Scientist: The target is an archaeal chemotaxis response regulator protein-glutamate methylesterase: MALNILIAEDNAFTSLQYNRILEKEGHKVVITKDGEECLQKYKDEKKKNMKKSQAEDPFDVVVLDQSMPKKTGKQVANEILKSTPNQRIIFASAYALGSDNSLTENFKDKVEFLQKPFSLKKLVRQIGN

The starting nanobody, numbered sequentially, is: QVKLQESGGGLVQPGGSLRLSCASSVPISSLNYMGWYRQAPGKQRELVAGINNEGLPLYADSVKGRFTISRDDAKNTVFLQMNSLTTEDTAVYYCNANLYSGGKEYDYWGQGTQVTVSS

Predicted complex (target, then binder):
């Protein structure tokens, strides 16, 4: 099933891996390299969709690296969820679960988590849920 | 601390080949990935190729089909075979290794090795 996926990842090799495996699965992937670029892309697509249909989210999935220049994944997710409370978000983070309770407390069941490192197969499977 | 030692750079004519090596002070099986970046004068450092801990090689579009990255876990070494070189490949090539440890992501870099493609 083809999905529209927005990815925020500043590491060049990591973002290349995500792009290639998800495009191989038939998904449409947009890569952004920092939190500001990601948020701007999301907002631009949301404005386009509001002119067409109020029910359509701009992306099926947003994948966010937590540690990024300019804006963190947490900051980006906060802004997205304020305007689009049901947007599916996956955090890709090197933090061990329980080492940064602010992520789990702020988001609870609103987002999904993938702890780095994870296999490309696991990424594909997570997105397909 | 991961230390990386590059070798194999040099001067070569257009159409020629070079093979870069990068030896790691730690088992490369313990790393998330290894790869090569390059930087030409006045340009930003750019990804050339990488190979992850599962052995998946990936390449920048500019080198795809001409370069081959490989790894030898017994030697703790990653190689970059560079064929059909052009003057646009002239750059300092840096070995890179990536590791997740203690909830943090670390990048390690070699000193760089010069590749010059010139007639």
């Amino acid at each position: 099933m083809a999905l529209n996926i927005l990815i925020a990842e500043d590491n060049a090799f990591t973002s290349l891996q995500y792009n290639r495996i998800l495009e191989k699965e038939g998904h449409k992937v947009v890569i952004t390299k920092d939190g500001e670029e990601c948020l701007q892309k999301y907002k631009d697509e949301k404005k386009k969709n509001m002119k067409k249909s109020q029910a359509e989210d701009p992306f099926d999935v947003v994948v966010l690296d937590q540690s990024m220049p300019k804006k963190t994944g947490k900051q980006v997710a906060n802004e997205i969820l304020k305007s689009t409370p049901n947007q599916r978000i996956i955090f890709a983070s090197a933090y061990a679960l329980g080492s940064d309770n602010s992520l789990t407390e702020n988001f609870k069941d609103k987002v999904e988590f993938l702890q780095k490192p994870f296999s490309l197969k696991k990424l594909v499977r997570q997105i397909g849920n | 601390q991961v230390k990386l030692q590059e070798s194999g750079g040099g001067l070569v004519q257009p159409g020629g080949s070079l093979r870069l090596s990068c030896a790691s002070s730690v088992p490369i099986s313990s790393l998330n990935y290894m790869g090569w970046y390059r930087q030409a004068p006045g340009k930003q450092r750019e990804l050339v190729a990488g190979i992850n801990n599962e052995g998946l090689p990936l390449y920048a579009d500019s080198v795809k089909g001409r370069f081959t990255i490989s790894r030898d876990d017994a030697k703790n070494t990653v190689f970059l075979q560079m064929n059909s070189l052009t003057t646009e490949d002239t750059a300092v090539y840096y070995c890179n290794a990536n590791l997740y440890s203690g909830g943090k992501e670390y990048d390690y870099w070699g000193q760089g090795t010069q590749v010059t493609v010139s007639s």

Colleague: Every structure and outcome here is a prediction; nothing comes from measurement.

Scientist: Is the mutant with p.Tyr33Phe in CDR1 and p.Asn52His in CDR2 predicted to lose affinity?

Colleague: Yes, a great deal. In the baseline, our best design so far, binder Tyr33 hydrogen-bonds to target Asn11 and rests on Phe13, while binder Asn52 hydrogen-bonds to target Gln17. The mutant has no reliable pose, and neither substitution can be blamed individually.

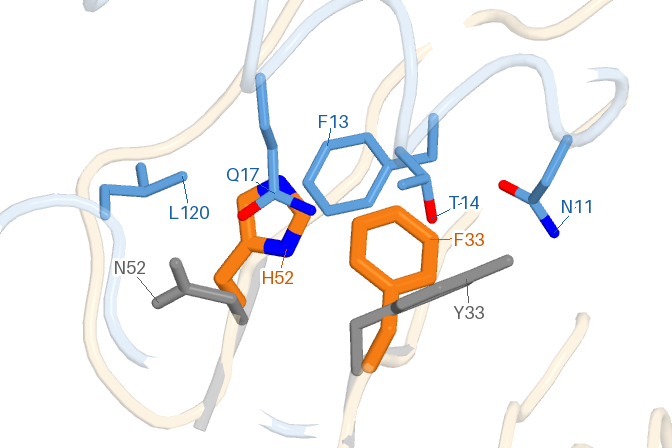
p.Tyr33Phe and p.Asn52His overlaid on the earlier pose near target Asn11, Phe13 and Gln17, with old side chains gray, new ones orange and target residues blue. Dashes in these pictures mark polar contacts in a single prediction; the text counts only contacts that most of the models share.

Scientist: Does p.Tyr33Phe with p.Gly50Asp in CDR2 make a weaker binder in the model?

Colleague: Yes, much weaker, again with an uncertain pose. Binder Gly50 grazes target Phe13, so aspartate may force bulk and charge against that ring, though the missing tyrosine hydroxyl could also matter.

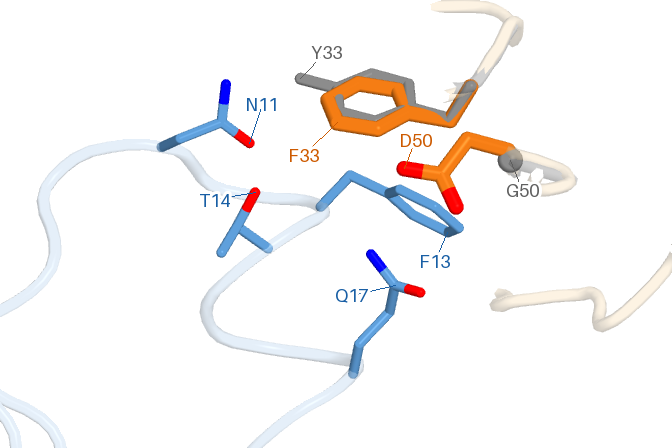
p.Tyr33Phe and p.Gly50Asp overlaid on the earlier pose near target Asn11 and Phe13.

Scientist: Does p.Tyr100Phe in CDR3 tighten or loosen the modelled complex?

Colleague: Neither appreciably, so the baseline stays. Both rings lie against target Ala94, Lys116 and Pro117, suggesting the hydroxyl adds little.

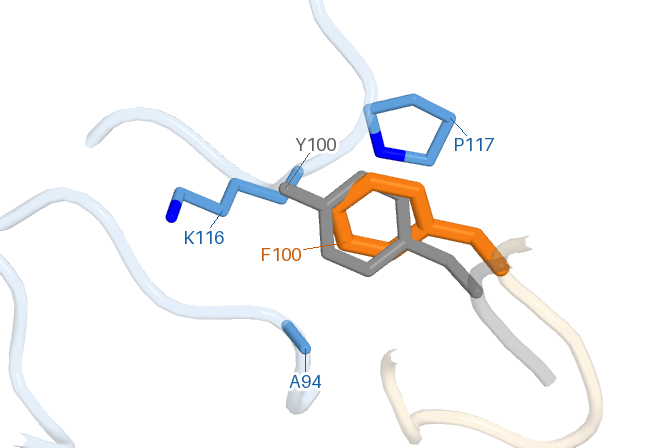
p.Tyr100Phe beside target Ala94, Lys116 and Pro117.

Scientist: Assume p.Glu105Ile in CDR3. Is binding predicted to drop?

Colleague: Yes, sharply, and no dependable pose emerges. Binder Glu105 only brushes target Asn11 and Lys116. Its charge may suit that lysine, but such faint contacts hardly explain the loss.

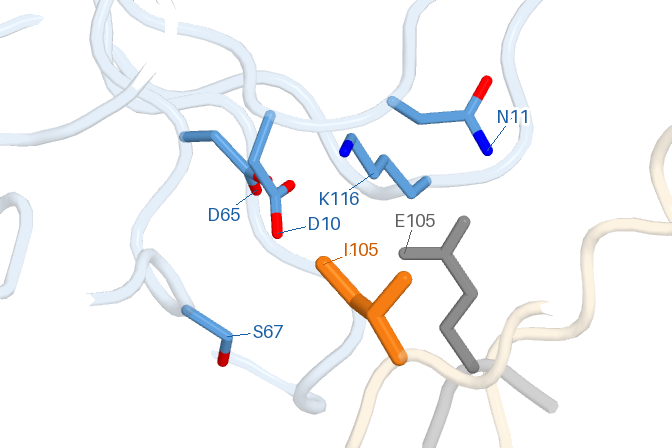
p.Glu105Ile near target Asn11, Asp65 and Lys116.

Scientist: Give me a call on p.Glu54Ile in CDR2: keep, cut or indifferent?

Colleague: Cut; predicted binding worsens. Glutamate skims target Ser119, whereas isoleucine finds no lasting partner. Binder Glu105 actually gains a salt bridge to target Lys116, so the contacts leave this result unclear.

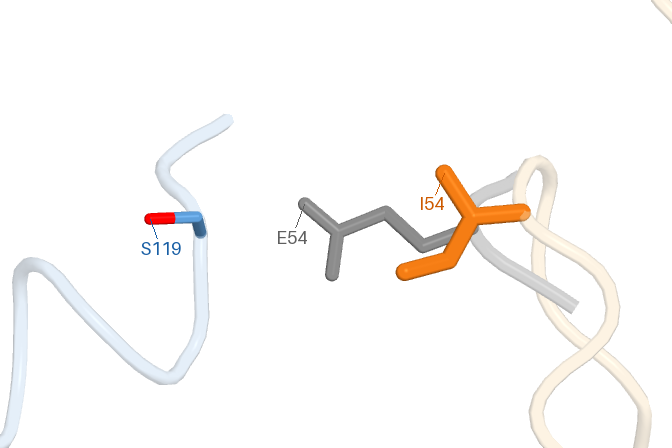
p.Glu54Ile near target Ser119.

Scientist: Is the CDR3 mutant with p.Tyr100Ile and p.Gly103Asn a poorer predicted binder than the baseline?

Colleague: No, a better one, and it becomes the baseline. Binder Ile100 keeps target Lys116 and Pro117 but leaves Ala94. Where glycine offered only glancing contact, binder Asn103 meets target Tyr95 and Ala96 and hydrogen-bonds to Gln115. Binder Glu105 pairs with target Lys116, although it also nears the like-charged Asp65. The new amide plausibly helps, but the substitutions aren't separated.

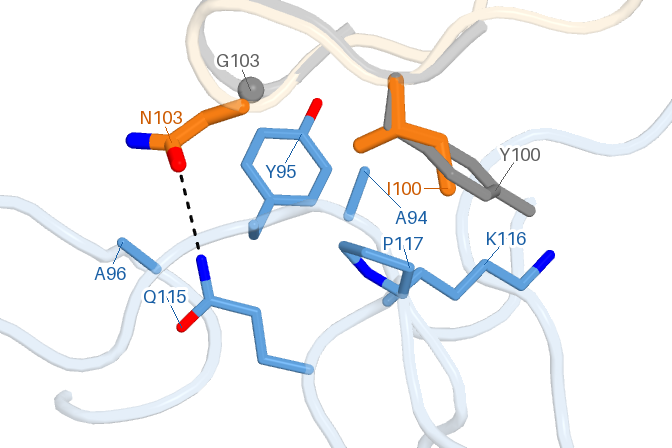
p.Tyr100Ile and p.Gly103Asn among target Tyr95, Ala96, Gln115, Lys116 and Pro117.

Scientist: Does p.Ile51Met in CDR2 cost predicted affinity?

Colleague: No, it is roughly preserved, and we retain isoleucine. Either side chain has only marginal contact with target Phe13.

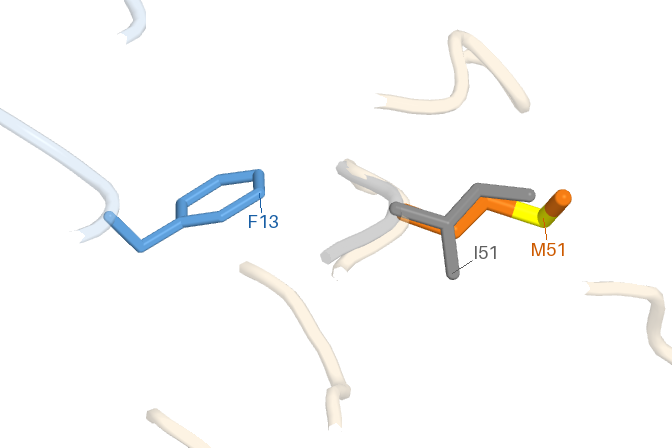
p.Ile51Met near target Phe13.

Scientist: Do p.Ile100Tyr, p.Asn103Gly and p.Lys104Ala, all in CDR3, weaken modelled binding?

Colleague: Yes, so the baseline stands. Binder Tyr100 still meets target Lys116 and Pro117, but Gly103 gives up the hydrogen bond to target Gln115 and the close fit with Tyr95 and Ala96. Binder residue 104 just grazes target Ala94 either way. Undoing the earlier pair probably explains the decline, though alanine may contribute.

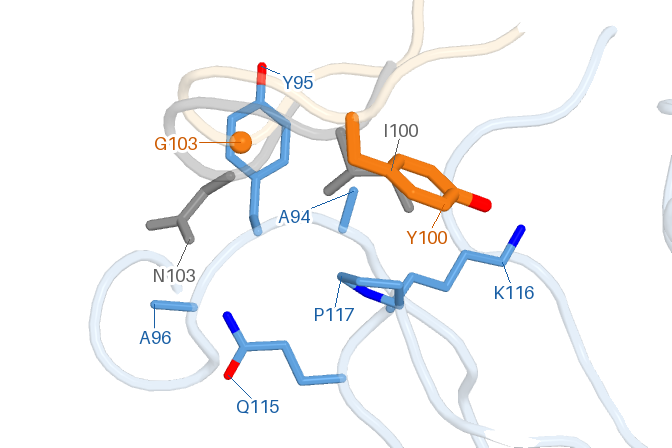
p.Ile100Tyr and p.Asn103Gly near target Tyr95, Ala96, Gln115 and Lys116.

Scientist: Does p.Leu58Phe in CDR2 tighten or loosen the computed complex?

Colleague: It tightens it, giving a new baseline. Leucine already lies against Phe13, Leu16, Gln17 and Arg20 on a target helix. Phenylalanine keeps these and reaches target Leu120, so its broader ring seems to fill this largely hydrophobic patch better.

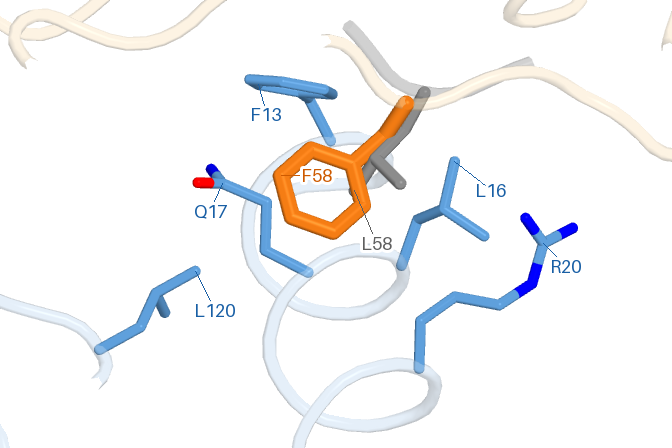
p.Leu58Phe against target Phe13, Leu16, Gln17, Arg20 and Leu120.

Scientist: With p.Tyr33Lys, is binding expected to fall?

Colleague: Yes, so tyrosine stays. Lysine still contacts target Phe13 but trades the hydrogen bond to Asn11 for one to Thr14. The binder's framework Tyr37 also loses target Ala12. A flexible, charged chain may support this area less well than a ring.

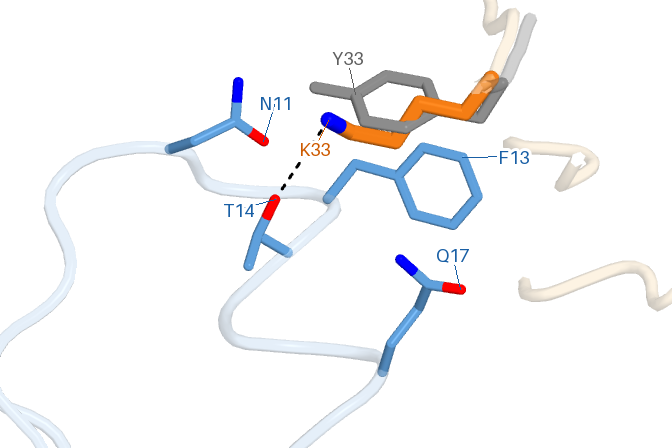
p.Tyr33Lys near target Asn11, Phe13 and Thr14.

Scientist: Keep, cut or indifferent on p.Tyr33His with p.Asn53Phe in CDR2 and p.Asp107Asn in CDR3?

Colleague: Keep; predicted binding improves, and all three enter the baseline. Binder Asn53 had no stable partner, whereas Phe53 settles against Pro117 and Phe118 in a target loop. Binder His33 stays on target Phe13 without the hydrogen bond to Asn11, and residue 107 only skims that asparagine, as before. The added hydrophobic contact is a plausible cause, but it isn't isolated.

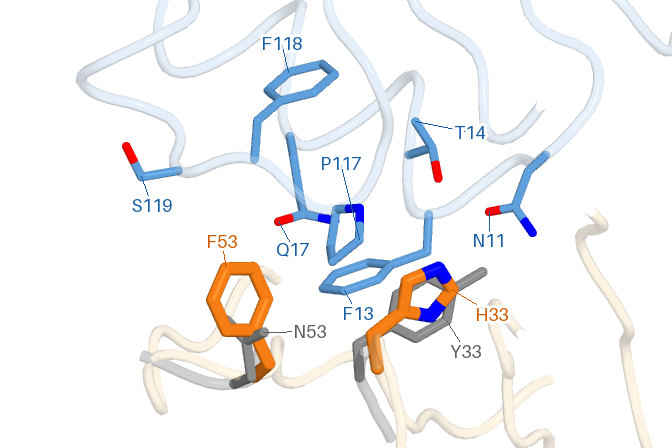
p.Tyr33His and p.Asn53Phe near target Asn11, Phe13, Pro117 and Phe118.

Scientist: Is the mutant with p.Gly50Ile and p.Ile51Phe predicted to bind more poorly than the baseline?

Colleague: Yes, far more poorly. Binder Ile50 presses on target Phe13, while Phe51 has no persistent contact. Despite gains elsewhere, binder Tyr37 and Leu47 lose target Ala12, and binder Phe58 loses target Leu16. The added bulk may push the helix away from the framework.

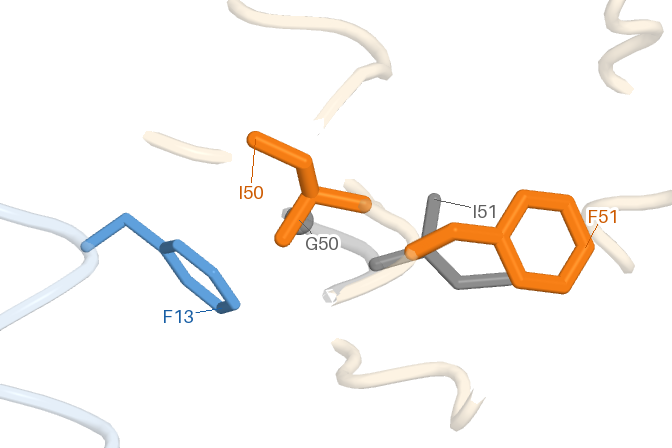
p.Gly50Ile and p.Ile51Phe near target Phe13.

Scientist: Does combining p.Phe53Tyr, p.Phe58Trp and p.Tyr59His in CDR2 lose predicted affinity?

Colleague: Yes, heavily. Binder Tyr53 leaves target Pro117 and only grazes Phe118 and Ser119. Binder Trp58 loses target Gln17 and Leu120. The backbone hydrogen bond to target Arg20 shifts from binder residue 59 to Pro57, and framework contacts with the helix thin out. The larger side chains may fit badly, but no single culprit is established.

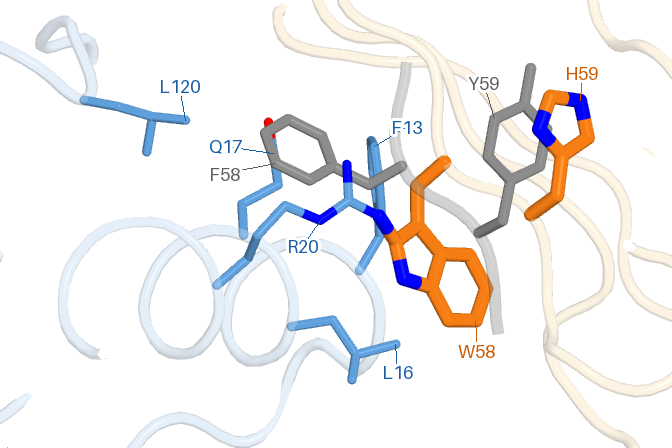
p.Phe58Trp and p.Tyr59His near target Phe13, Leu16, Arg20 and Leu120.

Scientist: Does p.Asn52Val make a weaker binder in the model?

Colleague: Yes, much weaker. Valine contacts target Phe13 but cannot hydrogen-bond to Gln17. Binder Phe53, Glu54 and Phe58 lose target Phe118, Ser119 and Leu120, respectively, suggesting that asparagine helps position the loop.

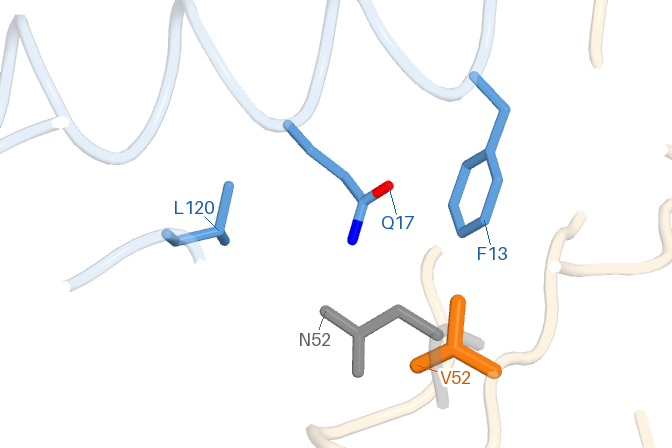
p.Asn52Val near target Phe13, Gln17 and Leu120.

Scientist: And does p.Asn52Ile tighten or loosen the predicted complex?

Colleague: It loosens it greatly. Isoleucine likewise swaps the bond to target Gln17 for contact with Phe13, and the binder's packing against target Leu16, Phe118 and Ser119 disappears. Extra hydrophobic surface apparently cannot replace the amide.

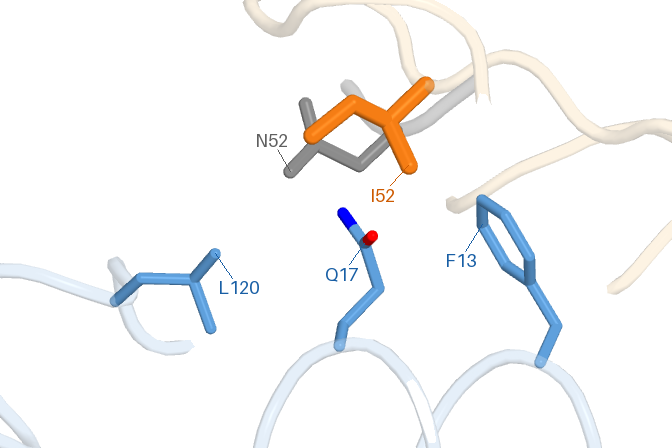
p.Asn52Ile near target Phe13, Gln17 and Leu120.

Scientist: Assume p.Asn52Gln, p.Phe58Ile and p.Asn103Leu together. Is binding predicted to drop?

Colleague: Yes. Binder Gln52 preserves the hydrogen bond to target Gln17 and adds Phe13, yet its neighbors lose target Phe118 and Ser119. Binder Ile58 falls short of target Leu120, and binder Leu103 exchanges target Tyr95 and the Gln115 bond for Ala96. Any of these could contribute.

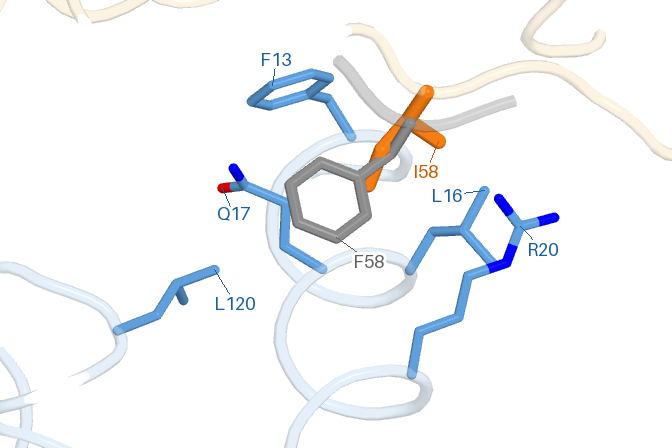
p.Phe58Ile beside target Phe13, Leu16, Gln17, Arg20 and Leu120.

Scientist: What's your call on p.Gly50Met?

Colleague: Cut; predicted binding is far worse. Methionine packs against target Phe13, which glycine merely skimmed, but binder Leu47 loses target Ala12 and binder Asn103 loses its bond to target Gln115. As with aspartate and isoleucine, there seems to be too little room.

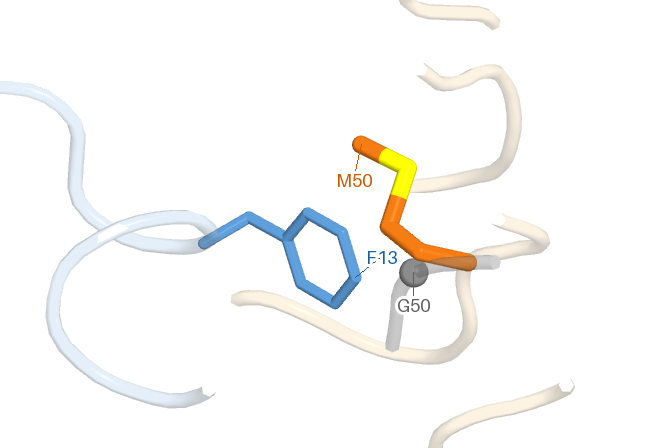
p.Gly50Met beside target Phe13.

Scientist: Which design comes out best overall?

Colleague: The one carrying p.Tyr33His, p.Asn53Phe, p.Leu58Phe, p.Tyr100Ile, p.Gly103Asn and p.Asp107Asn. It is predicted to bind far better than the start, with a confidently modelled interface.

Its sequence is: QVKLQESGGGLVQPGGSLRLSCASSVPISSLNHMGWYRQAPGKQRELVAGINFEGLPFYADSVKGRFTISRDDAKNTVFLQMNSLTTEDTAVYYCNANLISGNKEYNYWGQGTQVTVSS

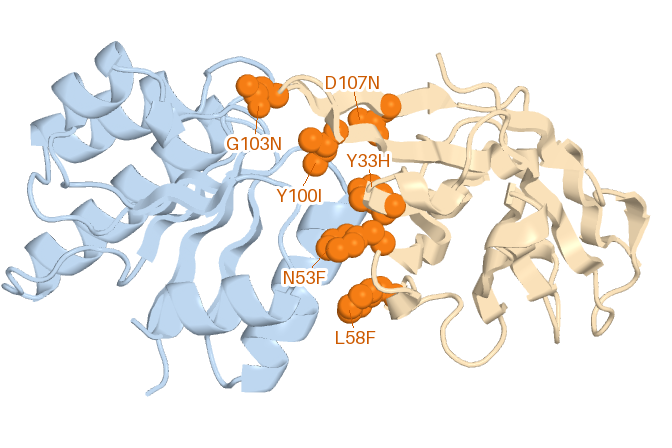
The final complex, with the target pale blue, the binder pale orange and side chains that differ from the start as orange spheres.

Scientist: So what does this target want from a binder?

Colleague: The predictions favor covering the target helix from Ala12 to Arg20 with binder Tyr37, Leu47, a ring such as histidine at 33 and phenylalanine at 58, which also reaches target Leu120. Binder Asn52 supplies an amide for target Gln17, while Asp61 and the Tyr59 backbone engage target Arg20.

Along the target loops, the favored design has nonpolar Phe53 against Pro117 and Phe118, and Ile100 against Ala94, Lys116 and Pro117. Binder Asn103 hydrogen-bonds to target Gln115, Glu105 pairs with target Lys116, and Glu54 rests on target Ser119. The preferences at 33, 53, 100 and 103 rest largely on combined substitutions, so they are less certain.

The predictions argue against replacing binder Gly50 with anything bulky, putting lysine at 33, or making 52, 54 or 105 hydrophobic. They favor new contacts that leave the existing fit intact.